Interviewer: The target is peptidoglycan recognition protein 1 from Euacanthomorphacea: MDQKVNVVSRQQWGAADPKKKETLKSPAGKVVIHHTALPSCTGLAECKTRIASIQRGHMKERGFDDIGYNFLVGGDGTVYEGRGWGVVGAHAKGHNSDSLGIAFMGNFNNEAPSKEAIQSVKGLLQSGVSQSFIAPKFGLFGHRDLGKTECPGEKLYAAIQQLK

The starting antibody Fv, with its heavy chain (HC) and light chain (LC) each numbered sequentially, is: VH: EVQLVQSGAEVKKPGSSVKVSCKASGGNSDLMIISWVRQAPGQGLEWMGVIAPAYGLTNYAQKFQGRVTITADESTSTAYMELSSLRSEDTAVYYCARIQITENGSGYFAYWGQGTLVTVSS VL: NFMLTQPHSVSESPGKTVTISCTRSSGSILRQYVQWYQQRPGSAPTTVIYDDDKRPSGVPDRFSGSIDSSSNSASLTISGLKTEDEADYYCQSFYNGIYGSVFGGGTKLTVL

Folding the sequences together gives this model.
Amino acid sequence: MDQKVNVVSRQQWGAADPKKKETLKSPAGKVVIHHTALPSCTGLAECKTRIASIQRGHMKERGFDDIGYNFLVGGDGTVYEGRGWGVVGAHAKGHNSDSLGIAFMGNFNNEAPSKEAIQSVKGLLQSGVSQSFIAPKFGLFGHRDLGKTECPGEKLYAAIQQLK
Amino acid sequence: EVQLVQSGAEVKKPGSSVKVSCKASGGNSDLMIISWVRQAPGQGLEWMGVIAPAYGLTNYAQKFQGRVTITADESTSTAYMELSSLRSEDTAVYYCARIQITENGSGYFAYWGQGTLVTVSS
Amino acid sequence: NFMLTQPHSVSESPGKTVTISCTRSSGSILRQYVQWYQQRPGSAPTTVIYDDDKRPSGVPDRFSGSIDSSSNSASLTISGLKTEDEADYYCQSFYNGIYGSVFGGGTKLTVL
């Protein structure tokens, strides 16, 4: 049975339209966990502002076609639509065409993710498998497993075992 | 062709504050991500903090937390660094520098201002 | 955070090769890219190496960067040394993505 997860849509947080989109050719074989490395956000208003800022920075400073992540999660566990299901992200060089990127909003080098955020991402992954956007035997990674980076931060990296 | 032009040298008394400006110009000269780096006479480079206006982010080195404030005015493409409670050891050249983001998602300080000498003397 | 330790000074003759080390005090050097900057007296720094081993446009290929994971260090190597290479050299790495930075203490290169 599908896990129903409330996702704040791009329209609800005021996303700019993408410059272009590329569709994943098959269910994602990998899920990659990131942190934004920016200050955390907890409530809807604060997180909407933060995500809009992230999209603006990704498009302006990185030259991305859109926010790089497929989904983001706030400190209260609310999930936000980035590029969404079935779209190629820009979050892990060399891995974007076979993965979904999920970013926890905050800096998790020294702070653990909230219980709510972990629970929500677990539900999101179950839903993605049920909807065939994620392969049933997908690999779960922190960004540091796939690139030269500290992302997703030490405390979040330690916590991603709870998502398995 | 981006250039960073900083405000002129200043002489300050201990206990006062200084505010140094850094204006980006040349082409579409957005600030993007600006760090402030200082260098005391005969000493090395010391990172002070960063502003990324698009992200609404500032971050400061622990040593300067509580004394430094970095701001930006995107409409004039100008960043500012204010250092308060000045001491003689704050005598230094203060640089602004803009990060160029690399294809690996890292960065480097690609553009530097000319530096602003701040002298703190009684 | 971590520190980046460089030798205070190095010297070498024109035409020879010099290597400047940069040792990271904690955490793996393999988790963060290293940059190298050249600073001549009275001037702002300029980048000679980024992302461990890449050169910005205009930097001659006699400048090279490398990483040694066993010593947790980076190195800047300058071959075919010229008198204009006489400068201070700083290594640098980020933390918190690119929103925090640490510079090495700097190395004065003398070309005799």
């Amino acid at each position: 049975m599908d896990q129903k997860v409330n996702v704040v849509s791009r329209q609800q947080w005021g996303a700019a339209d993408p410059k272009k989109k590329e569709t994943l050719k098959s269910p994602a074989g990998k899920v990659v966990i990131h942190h934004t490395a920016l200050p955390s956000c907890t409530g809807l208003a604060e997180c909407k502002t933060r995500i809009a800022s992230i999209q603006r920075g990704h498009m302006k400073e990185r030259g991305f076609d859109d926010i790089g992540y497929n989904f983001l999660v706030g400190g209260d566990g609310t999930v936000y639509e980035g590029r969404g299901w079935g779209v190629v992200g820009a979050h892990a060089k060399g891995h974007n065409s076979d993965s979904l990127g999920i970013a926890f909003m905050g800096n998790f080098n020294n702070e653990a993710p909230s219980k709510e955020a972990i629970q929500s991402v677990k539900g999101l992954l179950q839903s993605g498998v049920s909807q065939s956007f994620i392969a049933p035997k997908f690999g779960l990674f922190g960004h540091r497993d796939l690139g030269k980076t500290e992302c997703p931060g030490e405390k979040l990296y330690a916590a991603i075992q709870q998502l398995k | 062709e981006v250039q960073l032009v900083q405000s002129g040298a200043e002489v300050k008394k201990p206990g006062s504050s200084v505010k140094v400006s850094c204006k980006a110009s040349g082409g579409n000269s957005d600030l993007m991500i600006i760090s402030w780096v200082r260098q005391a006479p005969g000493q090395g480079l010391e990172w002070m903090g960063v502003i990324a206006p698009a992200y609404g982010l500032t971050n400061y080195a622990q040593k300067f937390q509580g004394r430094v404030t970095i701001t930006a005015d995107e409409s004039t493409s100008t960043a500012y660094m204010e250092l308060s409670s000045l001491r003689s050891e704050d005598t230094a050249v203060y640089y602004c520098a803009r990060i160029q983001i690399t294809e690996n998602g890292s960065g480097y300080f690609a553009y530097w201002g000319q530096g602003t000498l701040v002298t703190v003397s009684s | 955070n971590f520190m980046l330790t460089q030798p205070h000074s190095v010297s070498e003759s024109p035409g020879k090769t010099v290597t400047i080390s940069c040792t990271r005090s904690s955490g793996s050097i393999l988790r963060q890219y290293v940059q190298w900057y050249q600073q001549r007296p009275g001037s702002a720094p300029t980048t000679v190496i980024y992302d461990d081993d890449k050169r910005p446009s205009g930097v001659p290929d006699r400048f090279s960067g490398s990483i040694d994971s066993s010593s947790n260090s980076a190195s800047l190597t300058i071959s075919g040394l010229k008198t204009e290479d006489e400068a201070d050299y700083y290594c640098q790495s980020f933390y918190n993505g690119i929103y925090g930075s640490v510079f090495g203490g700097g190395t004065k290169l003398t070309v005799l």

Designer: Every structure and binding effect here is computed by a prediction model rather than measured in a laboratory.

Interviewer: The first round is HC I101V/LC D52A. HC I101, in CDR-H3, rests against target E61 and R62, while LC D52, in CDR-L2, forms a salt bridge with target K148. Is this likely to make the binder stickier?

Designer: No, it is predicted to be far less sticky. No reliable bound arrangement emerges. Valine offers less packing surface and alanine cannot pair with a charge, so either loss could be responsible.

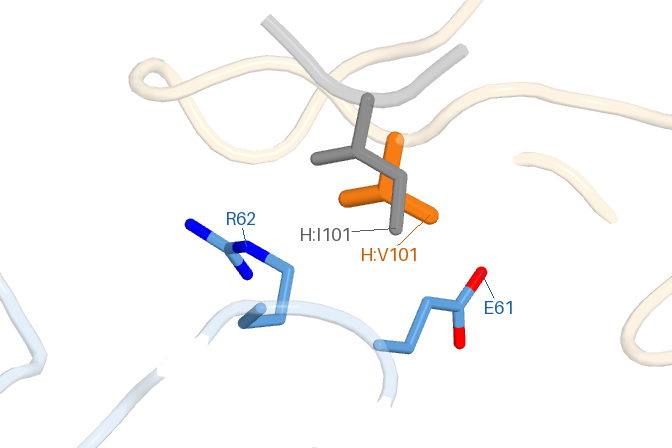
HC I101V beside target E61 and R62, with the old side chain gray, the new one orange and target residues blue. In every panel, a dashed line is a polar contact in that particular model; the text counts only contacts that most of the models share.

Interviewer: LC L30, in CDR-L1, grazes target K148, and LC N96, in CDR-L3, hydrogen-bonds to target N107 and N109. Would LC L30Q/N96K be an upgrade?

Designer: No, a large predicted downgrade. The placement is too uncertain to read contacts from. Lysine may be too long for the asparagine's site, but its effect cannot be separated from the glutamine's.

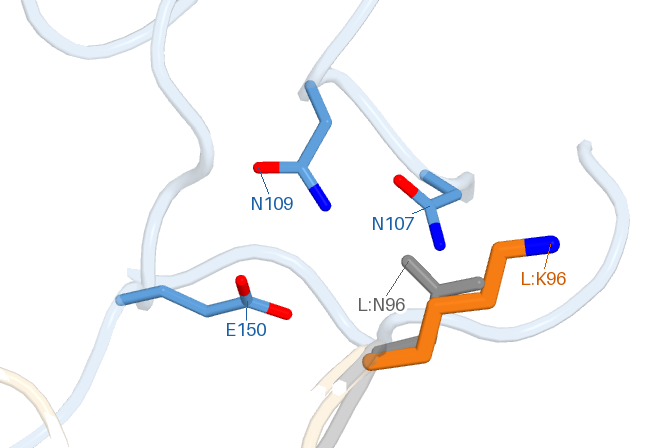
LC N96K with target N107, N109 and E150.

Interviewer: What happens to binding with LC D52Q alone, at the salt bridge to target K148?

Designer: Predicted binding gets much weaker. Glutamine still hydrogen-bonds to that lysine, but it is longer and uncharged. I infer that a hydrogen bond is a poor replacement for the charge pairing.

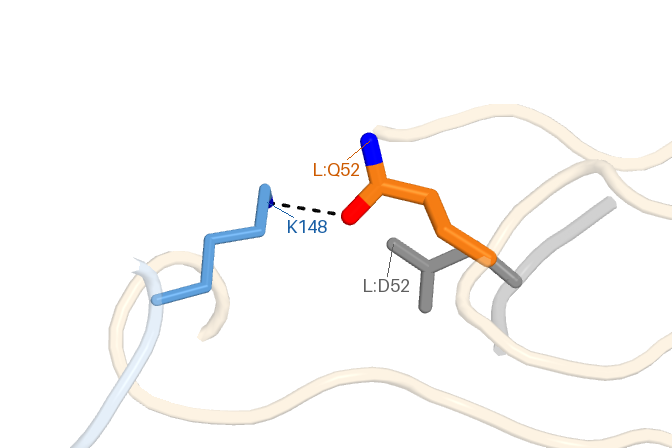
LC D52Q beside target K148.

Interviewer: LC R31, in CDR-L1, lies against target R144 despite their like charges and hydrogen-bonds to its backbone. It also bonds backbone to backbone with target T149. Rate LC R31K: helps, hurts, or neutral?

Designer: It hurts, in the prediction. Lysine keeps the backbone bond but loses target R144, and the salt bridge from HC framework residue E74 to target K60 also goes. Arginine's broad, flat tip probably supplies packing and bonding that charge alone cannot.

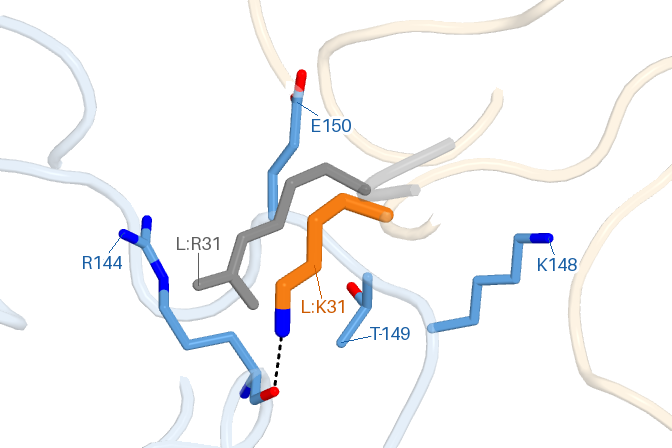
LC R31K with target R144, K148, T149 and E150.

Interviewer: HC A54, in CDR-H2, hydrogen-bonds through its backbone to target R56, and HC G105, in CDR-H3, skims target R62. Is HC A54S/G105R likely to be stickier?

Designer: No, the model makes it much less sticky. Serine contacts and hydrogen-bonds to target E61, arginine reaches target F64, and HC I101 loses target E61. A bulky positive residue near target R62 might disturb the loop, though this round isolates neither substitution.

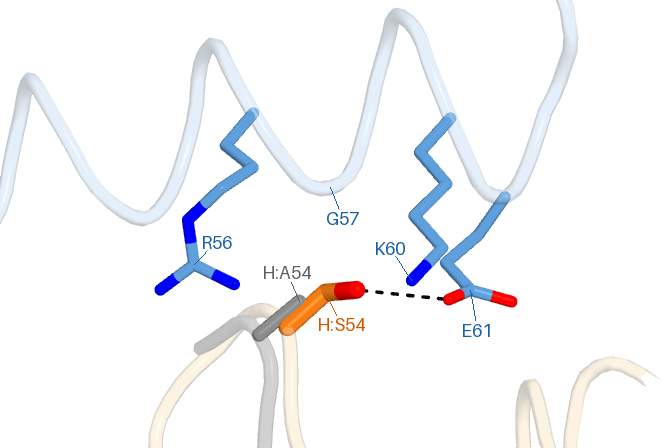
HC A54S with target R56, G57, K60 and E61.

Interviewer: Suppose someone swaps in HC G105E/LC R31N, replacing that glycine near target R62 and the arginine that meets target R144 and T149. Is that an upgrade?

Designer: No, a predicted downgrade. Glutamate hydrogen-bonds to the backbone of target K93, asparagine keeps only the backbone bond to target T149, and LC Y99 loses target L38. As with lysine, losing target R144 may contribute.

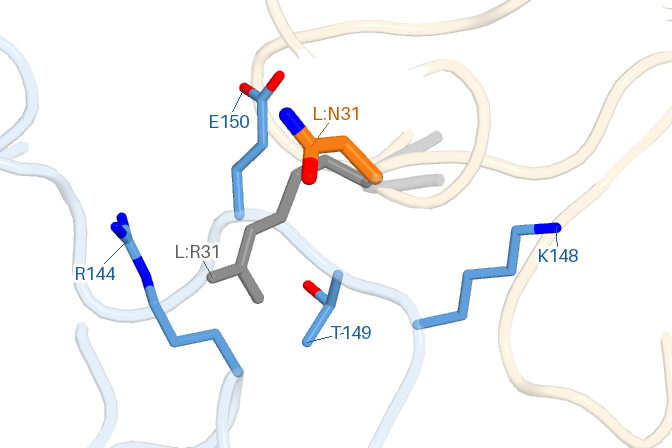
LC R31N with target R144, K148, T149 and E150.

Interviewer: HC N104, in CDR-H3, hydrogen-bonds to target K93. What happens if we go with HC N104P?

Designer: Binding is predicted to get far weaker, and the model cannot settle on a complex. Proline lacks the amide side chain and restricts the backbone, so it may both remove the bond and bend the loop.

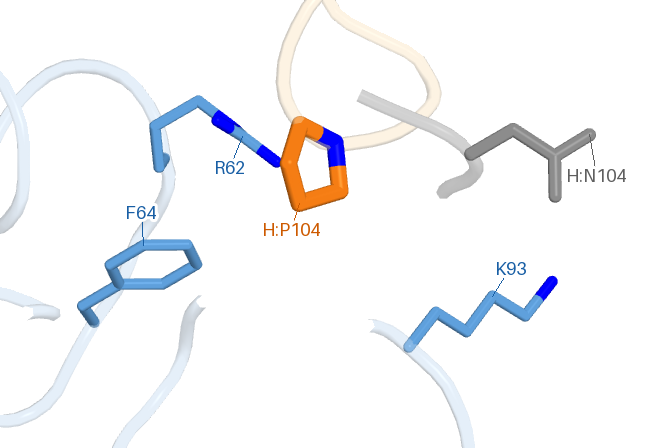
HC N104P, overlaid on the earlier design's pose, with target R62, F64 and K93.

Interviewer: HC D30, in CDR-H1, sits against target K60, and LC N96 bonds to target N107 and N109. How do you rate HC D30S/LC N96G?

Designer: About neutral, as modelled, so it is not kept. Serine only brushes target E61, and glycine's backbone hydrogen-bonds to target E150. HC Y55, E74 and I101 lose their contacts with target H58, K60 and E61, respectively. The contacts don't explain why these losses cost so little.

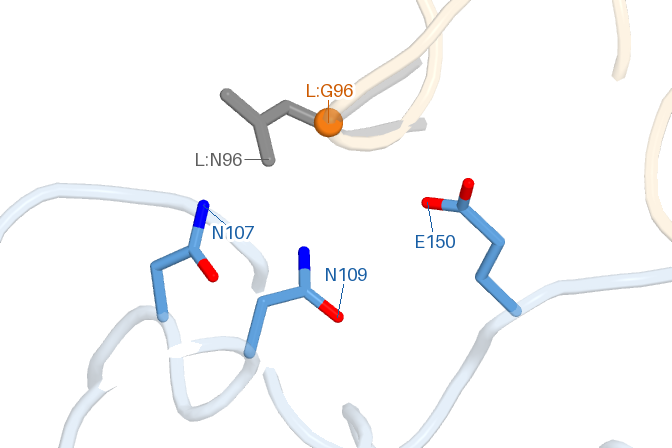
LC N96G with target N107, N109 and E150.

Interviewer: HC A54Y/LC D52Y replaces the alanine bonded to target R56 and the aspartate paired with target K148. Is that likely to be stickier?

Designer: No, it is expected to be far less sticky. HC Y54 lies against target R56, K60 and E61, while HC D30 and E74 lose target K60. LC Y52 touches target K148 without a salt bridge. Every variant lacking that aspartate fares much worse, which points to the lost charge, though crowding by HC Y54 could add to it.

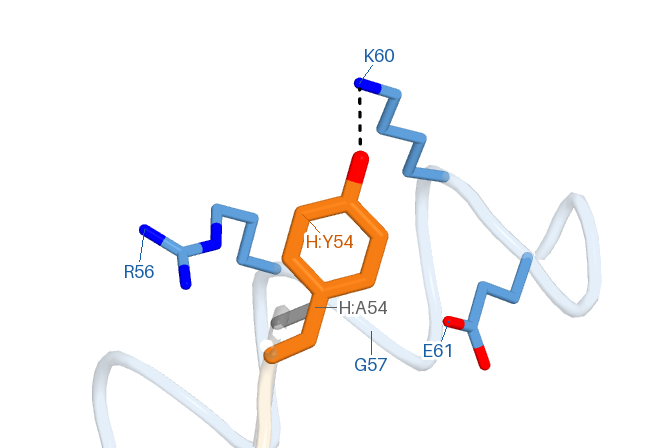
HC A54Y with target R56, G57, K60 and E61.

Interviewer: LC Q32, in CDR-L1, touches and hydrogen-bonds to target E150, and LC Y99, in CDR-L3, leans on target L38. Would LC Q32N/Y99F be an upgrade on the starting design?

Designer: Yes, a predicted upgrade, and it becomes the best design so far. Both new residues keep those contacts, although LC R31 loses its bond to the backbone of target R144. A shorter amide may fit more neatly, or a ring without a hydroxyl may suit the leucine better. Neither can be credited alone.

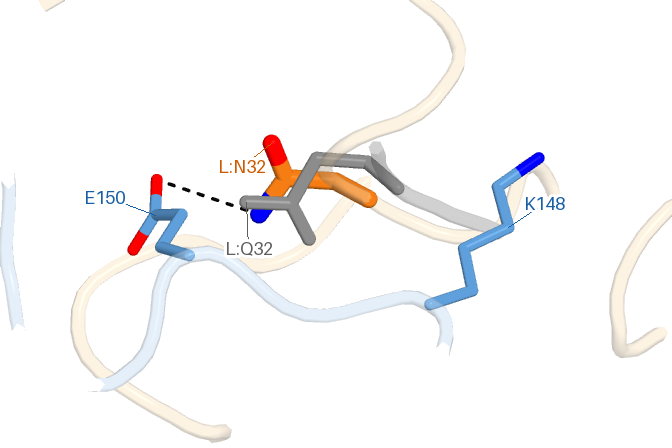
LC Q32N beside target K148 and E150.

Interviewer: From that design, what happens with LC N32D, where the asparagine bonds to target E150?

Designer: Predicted binding gets much weaker, with no trustworthy placement, so asparagine stays. Aspartate is nearly the same shape, but it is negative and its side chain cannot donate a hydrogen bond. Repulsion from target E150 is the likely cause.

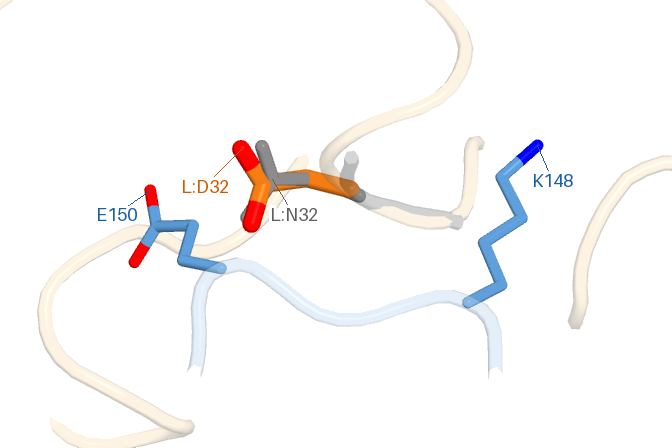
LC N32D, overlaid on the earlier design's pose, with target K148 and E150.

Interviewer: In CDR-L3, LC Y95 just reaches target E150. LC N96 now bonds to that glutamate through its backbone, as well as to target N107 and N109. Does LC Y95K/N96P help, hurt, or neither?

Designer: It hurts badly in the prediction. Lysine finds no lasting partner, and proline merely rests on target E150. HC A54 loses packing with target R56, HC I101 loses target E61, and LC R31 loses a backbone bond to target E150. Proline's inability to donate hydrogen bonds could matter, as could the lost tyrosine.

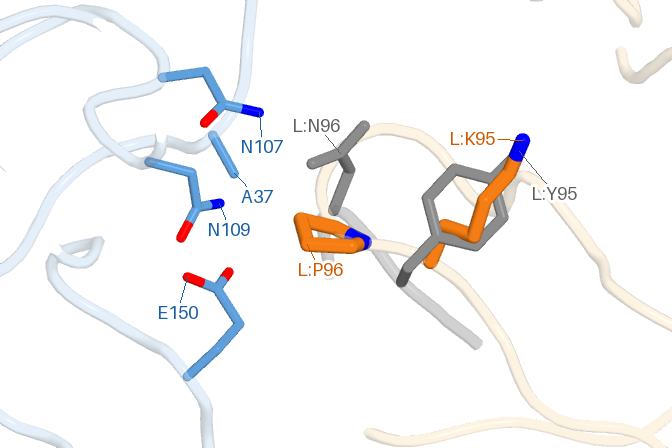
LC Y95K/N96P with target A37, N107, N109 and E150.

Interviewer: HC L57, in CDR-H2, nestles against target loop residues L38 and P39. Is HC L57Y likely to make the binder stickier?

Designer: Yes, it is predicted to be stickier, and it joins the best design so far. Tyrosine keeps the same partners, and LC R31 gains a hydrogen bond to the backbone of target T149. The ring plausibly covers the leucine and proline more fully.

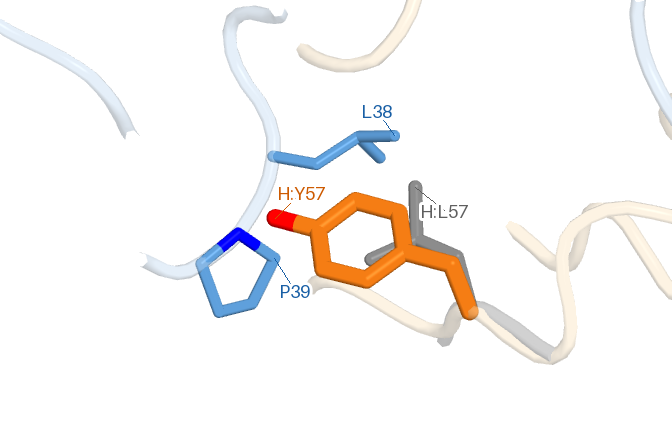
HC L57Y beside target L38 and P39.

Interviewer: HC M32, in CDR-H1, contacts target E61. HC Y55, in CDR-H2, spans target L38 and helix residues I54, G57, H58 and E61. Suppose someone swaps in HC M32H/Y55D. An upgrade?

Designer: No, a computed downgrade, so it is dropped. Histidine only grazes target K60 and E61, and aspartate skims target S53, G57 and E61. HC G105 gains a backbone bond to target R62, but HC D30 loses target K60 and HC A54 its bond to target R56. Trading a broad ring for a small acid near a glutamate is my main suspect, though histidine may contribute.

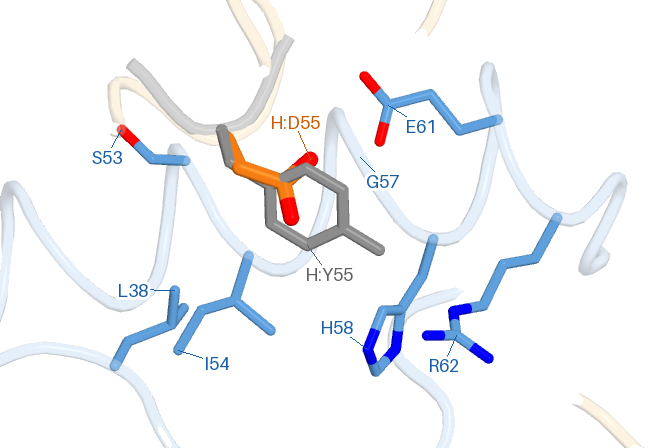
HC Y55D with target L38, I54, G57, H58, E61 and their neighbours.

Interviewer: LC F99 rests on target L38. What happens if we go with LC F99E?

Designer: Modelled binding gets far weaker, so phenylalanine stays. Glutamate contacts target A37 instead. This nonpolar patch probably offers a charged group nothing to make up for the water it sheds.

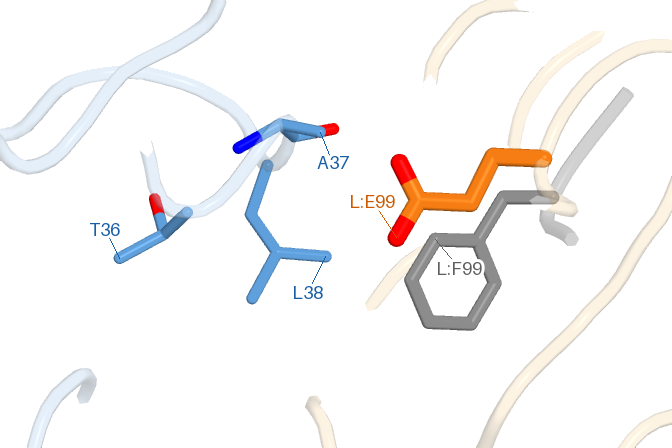
LC F99E with target T36, A37 and L38.

Interviewer: HC M32 touches target E61, while HC A54 bonds to target R56 and lies against target K60 and E61. Rate HC M32G/A54S: helps, hurts, or neutral?

Designer: It helps predicted binding, and both substitutions are kept. Glycine scarcely reaches target E61, while serine hydrogen-bonds to it and fits against target R56, K60 and E61. HC E74 gains a salt bridge to target R56, though HC D30 loses target K60 and HC Y55 loses target L38. Removing methionine may give serine room. The same serine fares poorly alongside HC G105R, so the accompanying changes seem to matter.

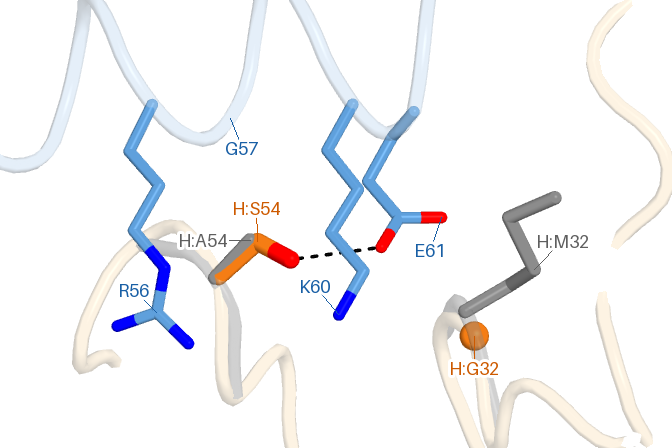
HC M32G/A54S with target R56, G57, K60 and E61.

Interviewer: Which design is best overall?

Designer: The one carrying HC M32G/A54S/L57Y and LC Q32N/Y99F. It is predicted to bind far better than the start, with a confidently modelled interface: VH: EVQLVQSGAEVKKPGSSVKVSCKASGGNSDLGIISWVRQAPGQGLEWMGVIAPSYGYTNYAQKFQGRVTITADESTSTAYMELSSLRSEDTAVYYCARIQITENGSGYFAYWGQGTLVTVSS VL: NFMLTQPHSVSESPGKTVTISCTRSSGSILRNYVQWYQQRPGSAPTTVIYDDDKRPSGVPDRFSGSIDSSSNSASLTISGLKTEDEADYYCQSFYNGIFGSVFGGGTKLTVL

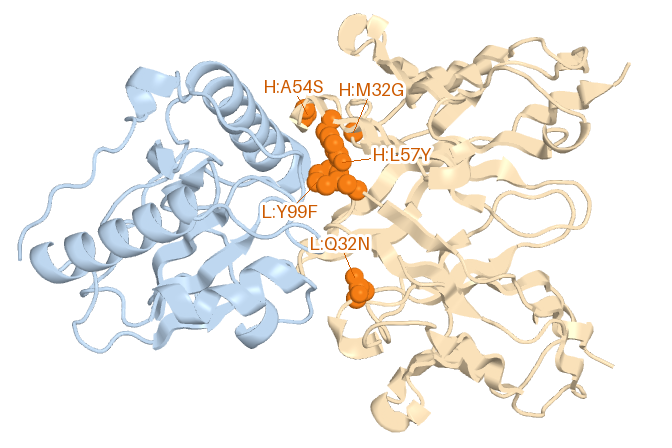
The whole final complex, with the target pale blue, the binder pale orange and side chains that differ from the start as orange spheres.

Interviewer: What does this target want from a binder?

Designer: The predictions favor aromatic rings around target L38 and P39, supplied by HC Y57 and LC F99. Along the target helix, they favor the ring of HC Y55, nonpolar HC I33 and I101 against target E61, and small HC G32 and S54 as a pair, with acidic HC E74 meeting target R56 and K60.

On the polar loops, they favor a negative charge at LC 52 for target K148, arginine at LC 31 near target R144 and T149, and a neutral amide at LC 32 for target E150. Asparagines at HC 104 and LC 96 bond to target K93 and to target N107 and N109, respectively, although glycine at LC 96 is tolerated in one pairing.

They disfavor acids facing target E150 or L38, proline in place of those bonding asparagines, and giving up the salt bridge to target K148.